# Side-chain substitutions in a minibinder against Escherichia coli QuuD

A tryptophan on a loop marks the binding site on QuuD, the prophage antitermination protein Q homolog of Escherichia coli. The site also includes a helix bearing acidic and hydrophobic side chains, and a loop near the C-terminus. All structures and binding effects described here come from computation rather than experiment.

Target sequence: MRDIQMVLERWGAWAANNHEDVTWSSIAAGFKGLITSKVKSRPQCCDDDAMIICGCMARLKKNNSDLHDLLVDYYVVGMTFMSLAGKHCCSDGYIGKRLQKAEGIIEGMLMALDIRLEMDIVVNNSN

Starting 71-residue minibinder: SPRSALEVASAMALEIGNAFVKENGVKASDFKTDEEMKEASRDFLKKEGFSLPGAILYVKLFMQKEREANQ

In silico complex, binder last:
Amino acid sequence: MRDIQMVLERWGAWAANNHEDVTWSSIAAGFKGLITSKVKSRPQCCDDDAMIICGCMARLKKNNSDLHDLLVDYYVVGMTFMSLAGKHCCSDGYIGKRLQKAEGIIEGMLMALDIRLEMDIVVNNSN
Amino acid sequence: SPRSALEVASAMALEIGNAFVKENGVKASDFKTDEEMKEASRDFLKKEGFSLPGAILYVKLFMQKEREANQ
Repeated sequence: MRDIQMVLERWGAWAANNHEDVTWSSIAAGFKGLITSKVKSRPQCCDDDAMIICGCMARLKKNNSDLHDLLVDYYVVGMTFMSLAGKHCCSDGYIGKRLQKAEGIIEGMLMALDIRLEMDIVVNNSN
Repeated sequence: SPRSALEVASAMALEIGNAFVKENGVKASDFKTDEEMKEASRDFLKKEGFSLPGAILYVKLFMQKEREANQ
């Protein structure tokens, strides 16, 4: 079983440290907050893993942009459940359920790809 | 046996890059630099759901594979 939260934390750190550009701008359209230093300081995934996760995120955005934006706000921006509940006009319990759904969708995509990420090796070795 | 990240990433980059060049009636060789392809494919990659960091990686890998294929 893959630790999808650890995978998305490392991808989020990668995205946060690669977020600076201009042409079609931010990861979340209309983003106004600061990416938190806690996210940027987390261990990053390698570029090959990032490509895989970015591809999954692109597909999620086309199929459910609200869940895509939730993952970005949580894992890249570092918003708390309270901040997300305020942004999306819902309870933080509902945010938790939606986050778990989004994580499950990405996990399902990775399972269908039948892939071993480079960070799967790193996560296992840290135990 | 699970597929490696590089193997899957390469297949994904080729699929997206080939779709772009086919849909727009261009060739990979029309682009001298990764930046040229990134700018030309911007609207296509945004429509496919890519953010800028992901688009940069996909363009880089696609162009690398195309240059290798032309050697």

Each candidate is made from, and compared with, the best binder so far, called the parent sequence.

## 1. Leu52Tyr

Leu52, in the binder's third helix, rests against target Asp21 and Trp24. Tyrosine here probably ranks worse and is not kept. The ring contacts target Val22 instead, and binder Arg42 and Lys46 also lose Trp24, suggesting that the extra bulk disturbs packing around the tryptophan.

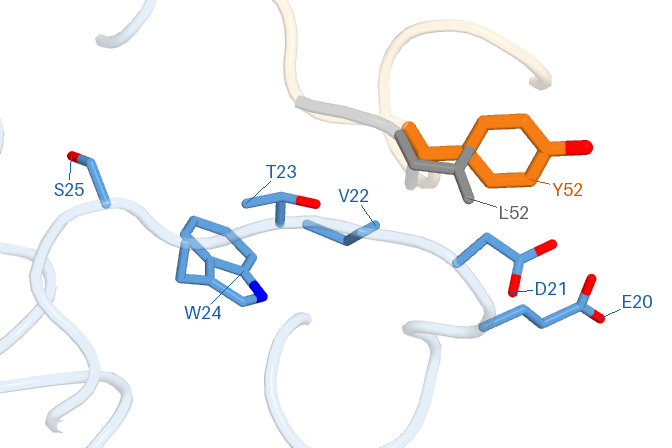
Leu52Tyr, with the old side chain in gray, the new one in orange and target residues Glu20 to Ser25 in blue. Each close-up shows one of several predicted models, with close polar atoms joined by dashes; a bond that most other predictions lack is treated as absent in the text.

## 2. Phe50Tyr

Binder loop residue Phe50 lies over target Gly55 and Ala58. With tyrosine, predicted affinity increases slightly, and this candidate becomes the parent sequence. The ring keeps Ala58 but leaves Gly55, while binder Met12 loses target Ile52. These contacts do not explain the gain.

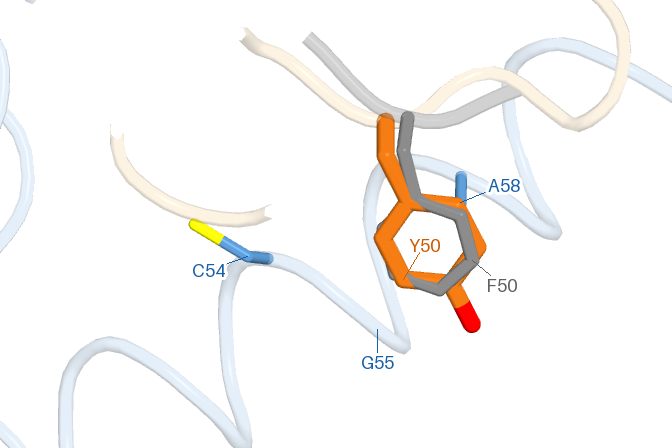
Phe50Tyr beside target Cys54, Gly55 and Ala58.

## 3. Arg42Val and Gly49Lys

Arg42, in the binder's second helix, touches target Trp24, and loop residue Gly49 grazes target Ala58 and Lys61. The pair ranks far worse and is discarded. No reliable binding mode emerges. Valine may weaken the helix, or the loop may need glycine's flexibility, but the effects cannot be separated.

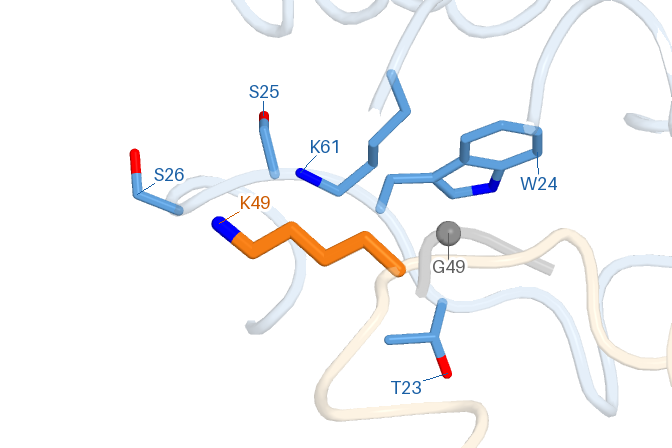
Gly49Lys near target Trp24 and Lys61, with the old binder laid onto the new pose.

## 4. Arg3Trp

In the binder's N-terminal loop, Arg3 forms main-chain hydrogen bonds with target Asp114 and Arg116. Tryptophan is predicted to be very harmful, so arginine stays. The binder can no longer be placed with confidence. Although the original bonds involve only backbone atoms, a bulky indole may prevent the close approach they require.

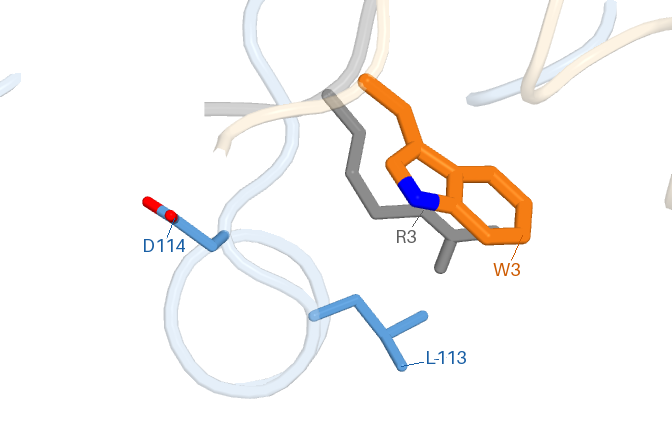
Arg3Trp with target Leu113 and Asp114.

## 5. Pro2Leu and Arg42Lys

Binder Pro2, in the N-terminal loop, contacts target Arg116, while binder Arg42 meets target Trp24. Predicted affinity decreases sharply, and the parent sequence stands. The modelled pose is too uncertain to interpret. Proline's rigidity may help align the neighbouring backbone bonds, though this candidate isolates neither substitution.

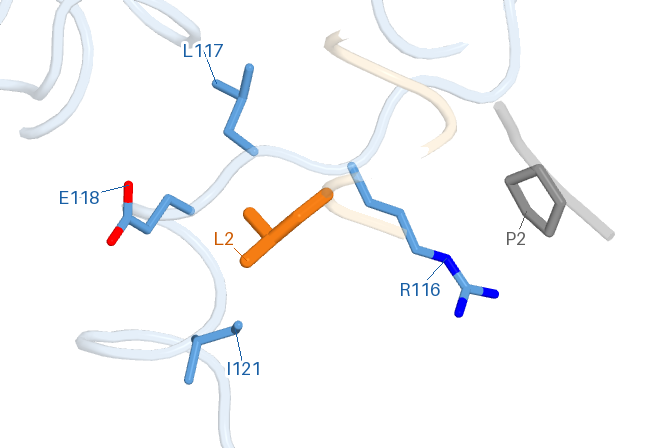
Pro2Leu near target Arg116, Leu117 and Glu118, with the old binder superimposed on the new pose.

## 6. Ala9Phe

Ala9, in the binder's first helix, sits against target Met51. The phenylalanine candidate ranks far worse and is dropped. It yields no dependable pose, plausibly because a space that fits a methyl group cannot take a ring without pushing the helices apart.

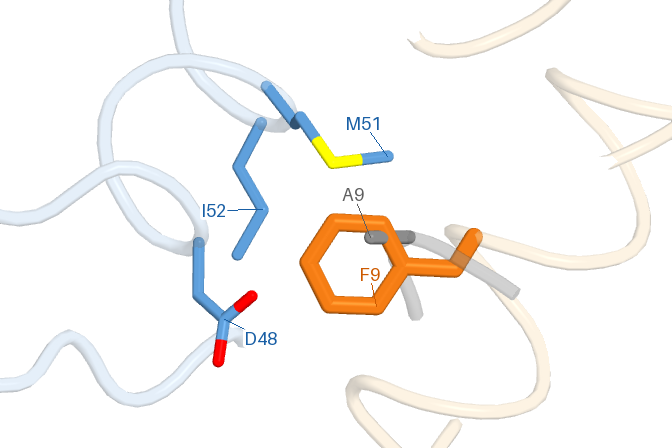
Ala9Phe with target Asp48, Met51 and Ile52.

## 7. Ala5Asp

One turn earlier, binder Ala5 touches target Asp48. Aspartate brings a large decrease in predicted affinity, and alanine is retained. The new carboxylate lies close to target Asp48 and Asp49, making charge repulsion the likely cause. Among other shifts, binder Pro2 loses target Arg116.

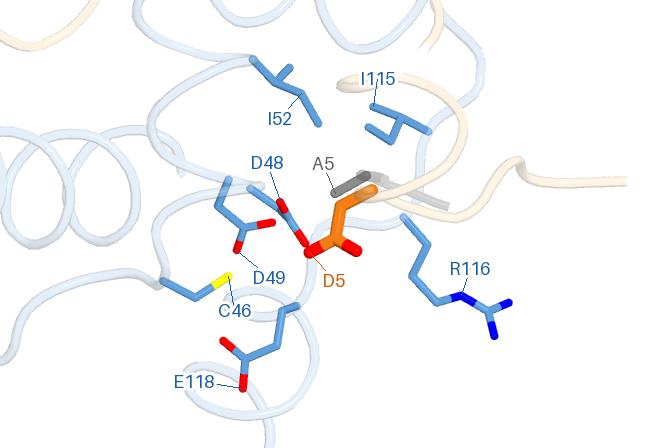
Ala5Asp among target Asp48, Asp49, Ile52 and Arg116.

## 8. Leu6Ser and Lys47Arg

Leu6, in the binder's first helix, leans on target Asp48, whereas Lys47, in the second, has no consistent target partner. Together the substitutions are predicted to be helpful, and both enter the parent sequence. Ser6 only brushes Asp48 and Arg47 remains unengaged. Binder Pro2, Ala9 and Met12 gain target Ile115, Asp48 and Ile52, respectively, while binder Ala5 loses Asp48. A small polar residue beside the carboxylate may let the first helix settle better, but the credit belongs to the pair.

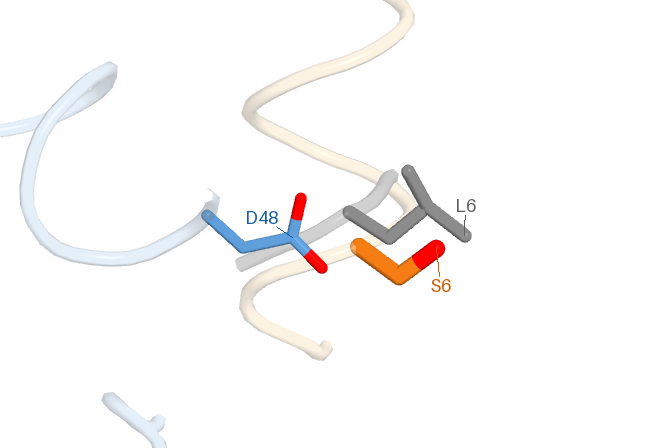
Leu6Ser next to target Asp48.

## 9. Leu52Ile and Leu61Thr

In the binder's third helix, Leu52 contacts target Glu20 and Trp24, and Leu61 contacts target Met51. The candidate ranks about level with the parent sequence and is not adopted. Ile52 trades Trp24 for packing and a backbone hydrogen bond with target Asp21, while Thr61 scarcely reaches Met51. Gains and losses may cancel.

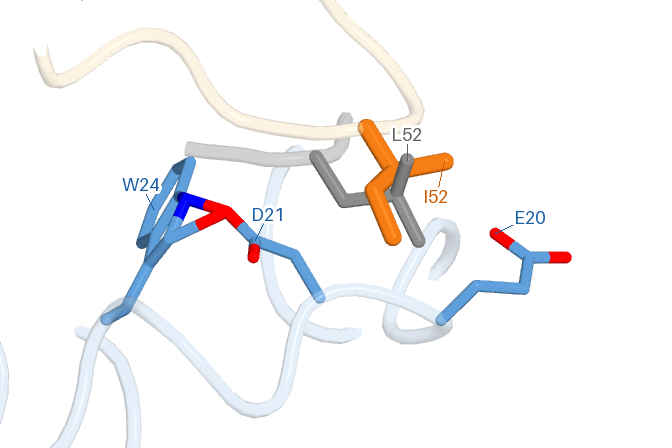
Leu52Ile with target Glu20, Asp21 and Trp24.

## 10. Arg42Lys and Leu52Ala

Binder Arg42 hydrogen-bonds to the backbone of target Thr23 and touches Trp24, while binder Leu52 meets target Glu20 and Trp24. The pair is predicted to be harmless but offers no advance and is not kept. Lys42 makes little contact, yet Ala52 lies against target Asp21 and Trp24. Binder Leu45 and Lys46 add interactions with that tryptophan, perhaps compensating. Tolerance of lysine here points toward Pro2Leu as the likelier problem in candidate 5.

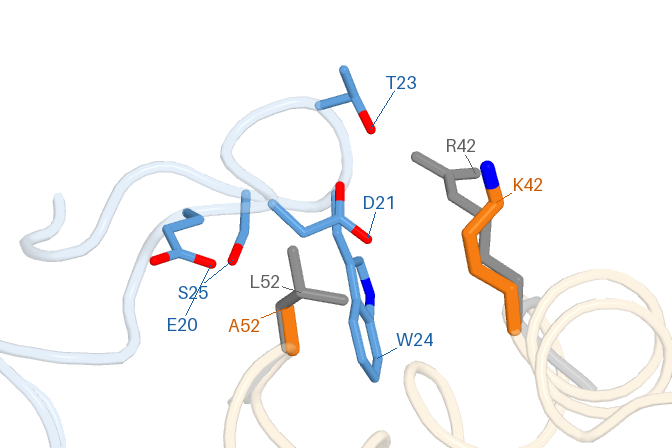
Leu52Ala and Arg42Lys around target Glu20, Asp21, Thr23 and Trp24.

## 11. Leu61Arg

Binder Leu61 rests on target Met51. Arginine ranks slightly better and is carried forward. It preserves that contact and adds a salt bridge to target Asp48, although binder Arg42 loses its bond to target Thr23. Arginine probably suits this spot because its aliphatic stem can cover the methionine while its charged tip reaches the acid.

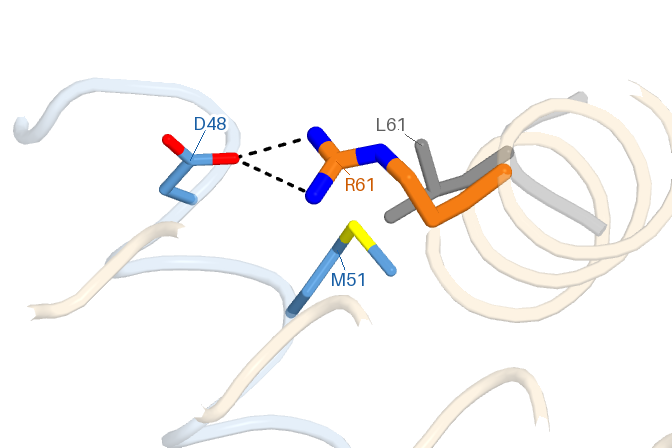
Leu61Arg with target Asp48 and Met51.

## 12. Ile56Leu

Ile56, in the binder's third helix, has no persistent contact with the target. Predicted affinity is essentially unchanged with leucine, and the parent sequence remains. Leu56 also stays off the interface, which probably explains the tolerance. Target Trp24 exchanges binder Arg42, Lys46 and Tyr50 for Ser51 and Pro53 at no apparent cost.

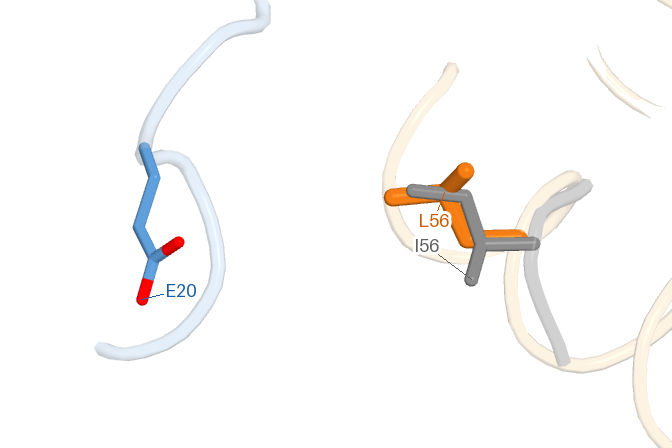
Ile56Leu with target Glu20.

## 13. Lys46Phe and Glu48Met

In the binder's second helix, Lys46 touches target Trp24 and Glu48 forms a salt bridge with target Lys62. The double substitution ranks about the same and is set aside. Phe46 contacts target Trp24 and Ala28, and binder Lys38 gains a salt bridge with target Asp21. These additions may offset the charge pair that Met48 cannot form.

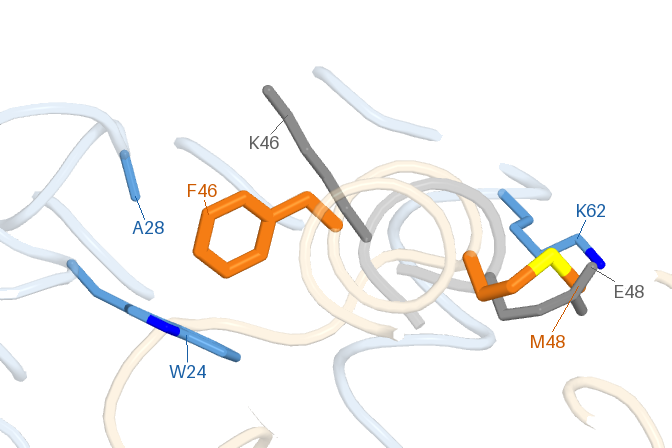
Lys46Phe and Glu48Met with target Trp24, Ala28 and Lys62.

## 14. Val8Gln and Arg42Phe

Val8, in the binder's first helix, nestles against target Ile52 and Ile115, and binder Arg42 contacts target Trp24. Predicted affinity hardly moves, so neither substitution is retained. Gln8 keeps both isoleucine contacts, presumably through its methylene groups. Phe42 finds no stable partner, suggesting that the arginine's contact is dispensable.

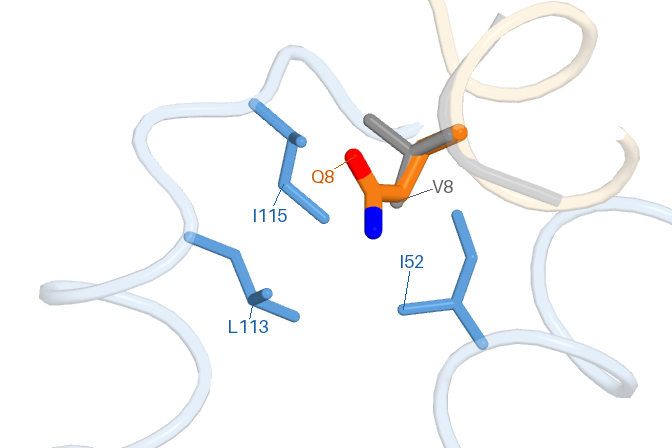
Val8Gln beside target Ile52, Leu113 and Ile115.

## 15. Tyr50Trp and Leu52Arg

Binder Tyr50 touches target Ala58 and makes a backbone hydrogen bond to target Trp24, which binder Leu52 also contacts. This combination is predicted to be harmful and is not carried forward. Trp50 nevertheless adds target Cys54 and Gly55, and Arg52 keeps Trp24 while bonding to the backbone of target Asp21. The contacts do not account for the decline, although excess bulk at binder position 52 would agree with candidate 1.

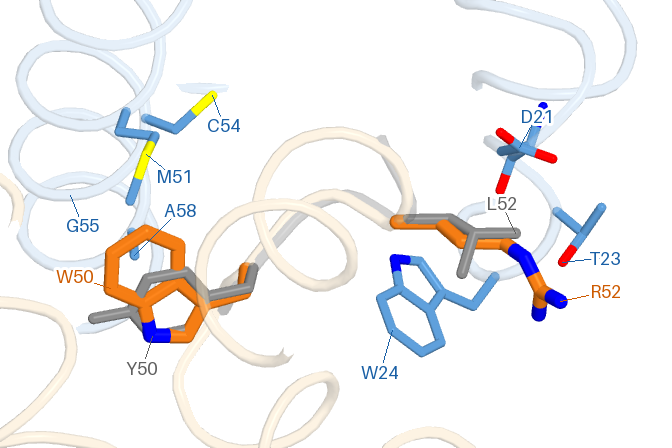
Tyr50Trp and Leu52Arg with target Asp21, Trp24, Cys54, Gly55 and Ala58.

## 16. Leu57Asn

Leu57, in the binder's third helix, fits against target Trp14, Asp47 and Met51. Asparagine ranks far worse, and leucine stays. Asn57 still reaches Trp14 and Met51 but loses Asp47. Burying an amide against these nonpolar side chains probably costs hydration while giving up hydrophobic packing.

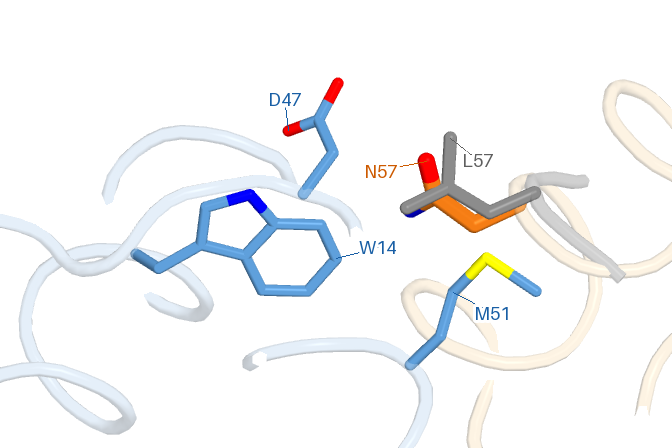
Leu57Asn with target Trp14, Asp47 and Met51.

## The final design and the preferences of QuuD

Candidate 11 is the best overall. It carries Leu6Ser, Lys47Arg, Phe50Tyr and Leu61Arg, ranks far better than the starting design, and has a confidently predicted interface.

Final sequence: SPRSASEVASAMALEIGNAFVKENGVKASDFKTDEEMKEASRDFLKREGYSLPGAILYVKRFMQKEREANQ

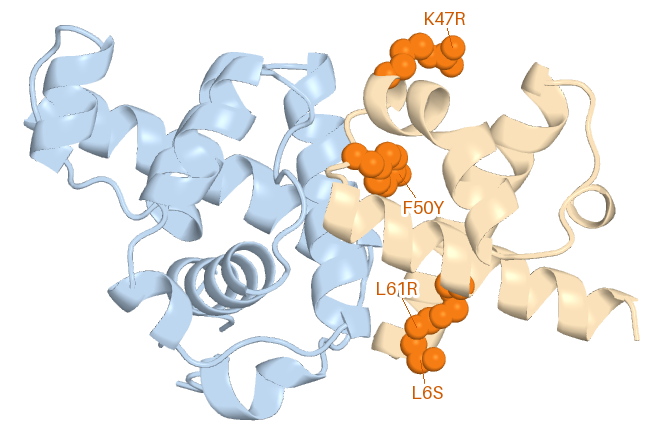
The final complex, with the target in pale blue, the binder in pale orange and side chains that differ from the start as orange spheres.

The predictions favor a closely fitted hydrophobic centre, with binder Leu57 against target Trp14 and Met51, and a small residue such as Ala9 facing the same methionine. They also favor keeping binder Arg3, and probably Pro2, where the backbone pairs with target Asp114 and Arg116. Around target Asp48, small neutral residues at binder positions 5 and 6 and an arginine at 61 fare best, although Ser6 is assessed only alongside Arg47. Tyrosine has a slight edge over phenylalanine at binder position 50.

Contacts around target Trp24 appear more adaptable, since paired substitutions involving binder positions 42, 46 and 52 can leave predicted affinity unchanged. Position 52 seems to prefer a side chain no larger than leucine. In the binder, the predictions argue against an acid at 5, large aromatics at 3 or 9 and a polar residue at 57, and they suggest caution in replacing Gly49.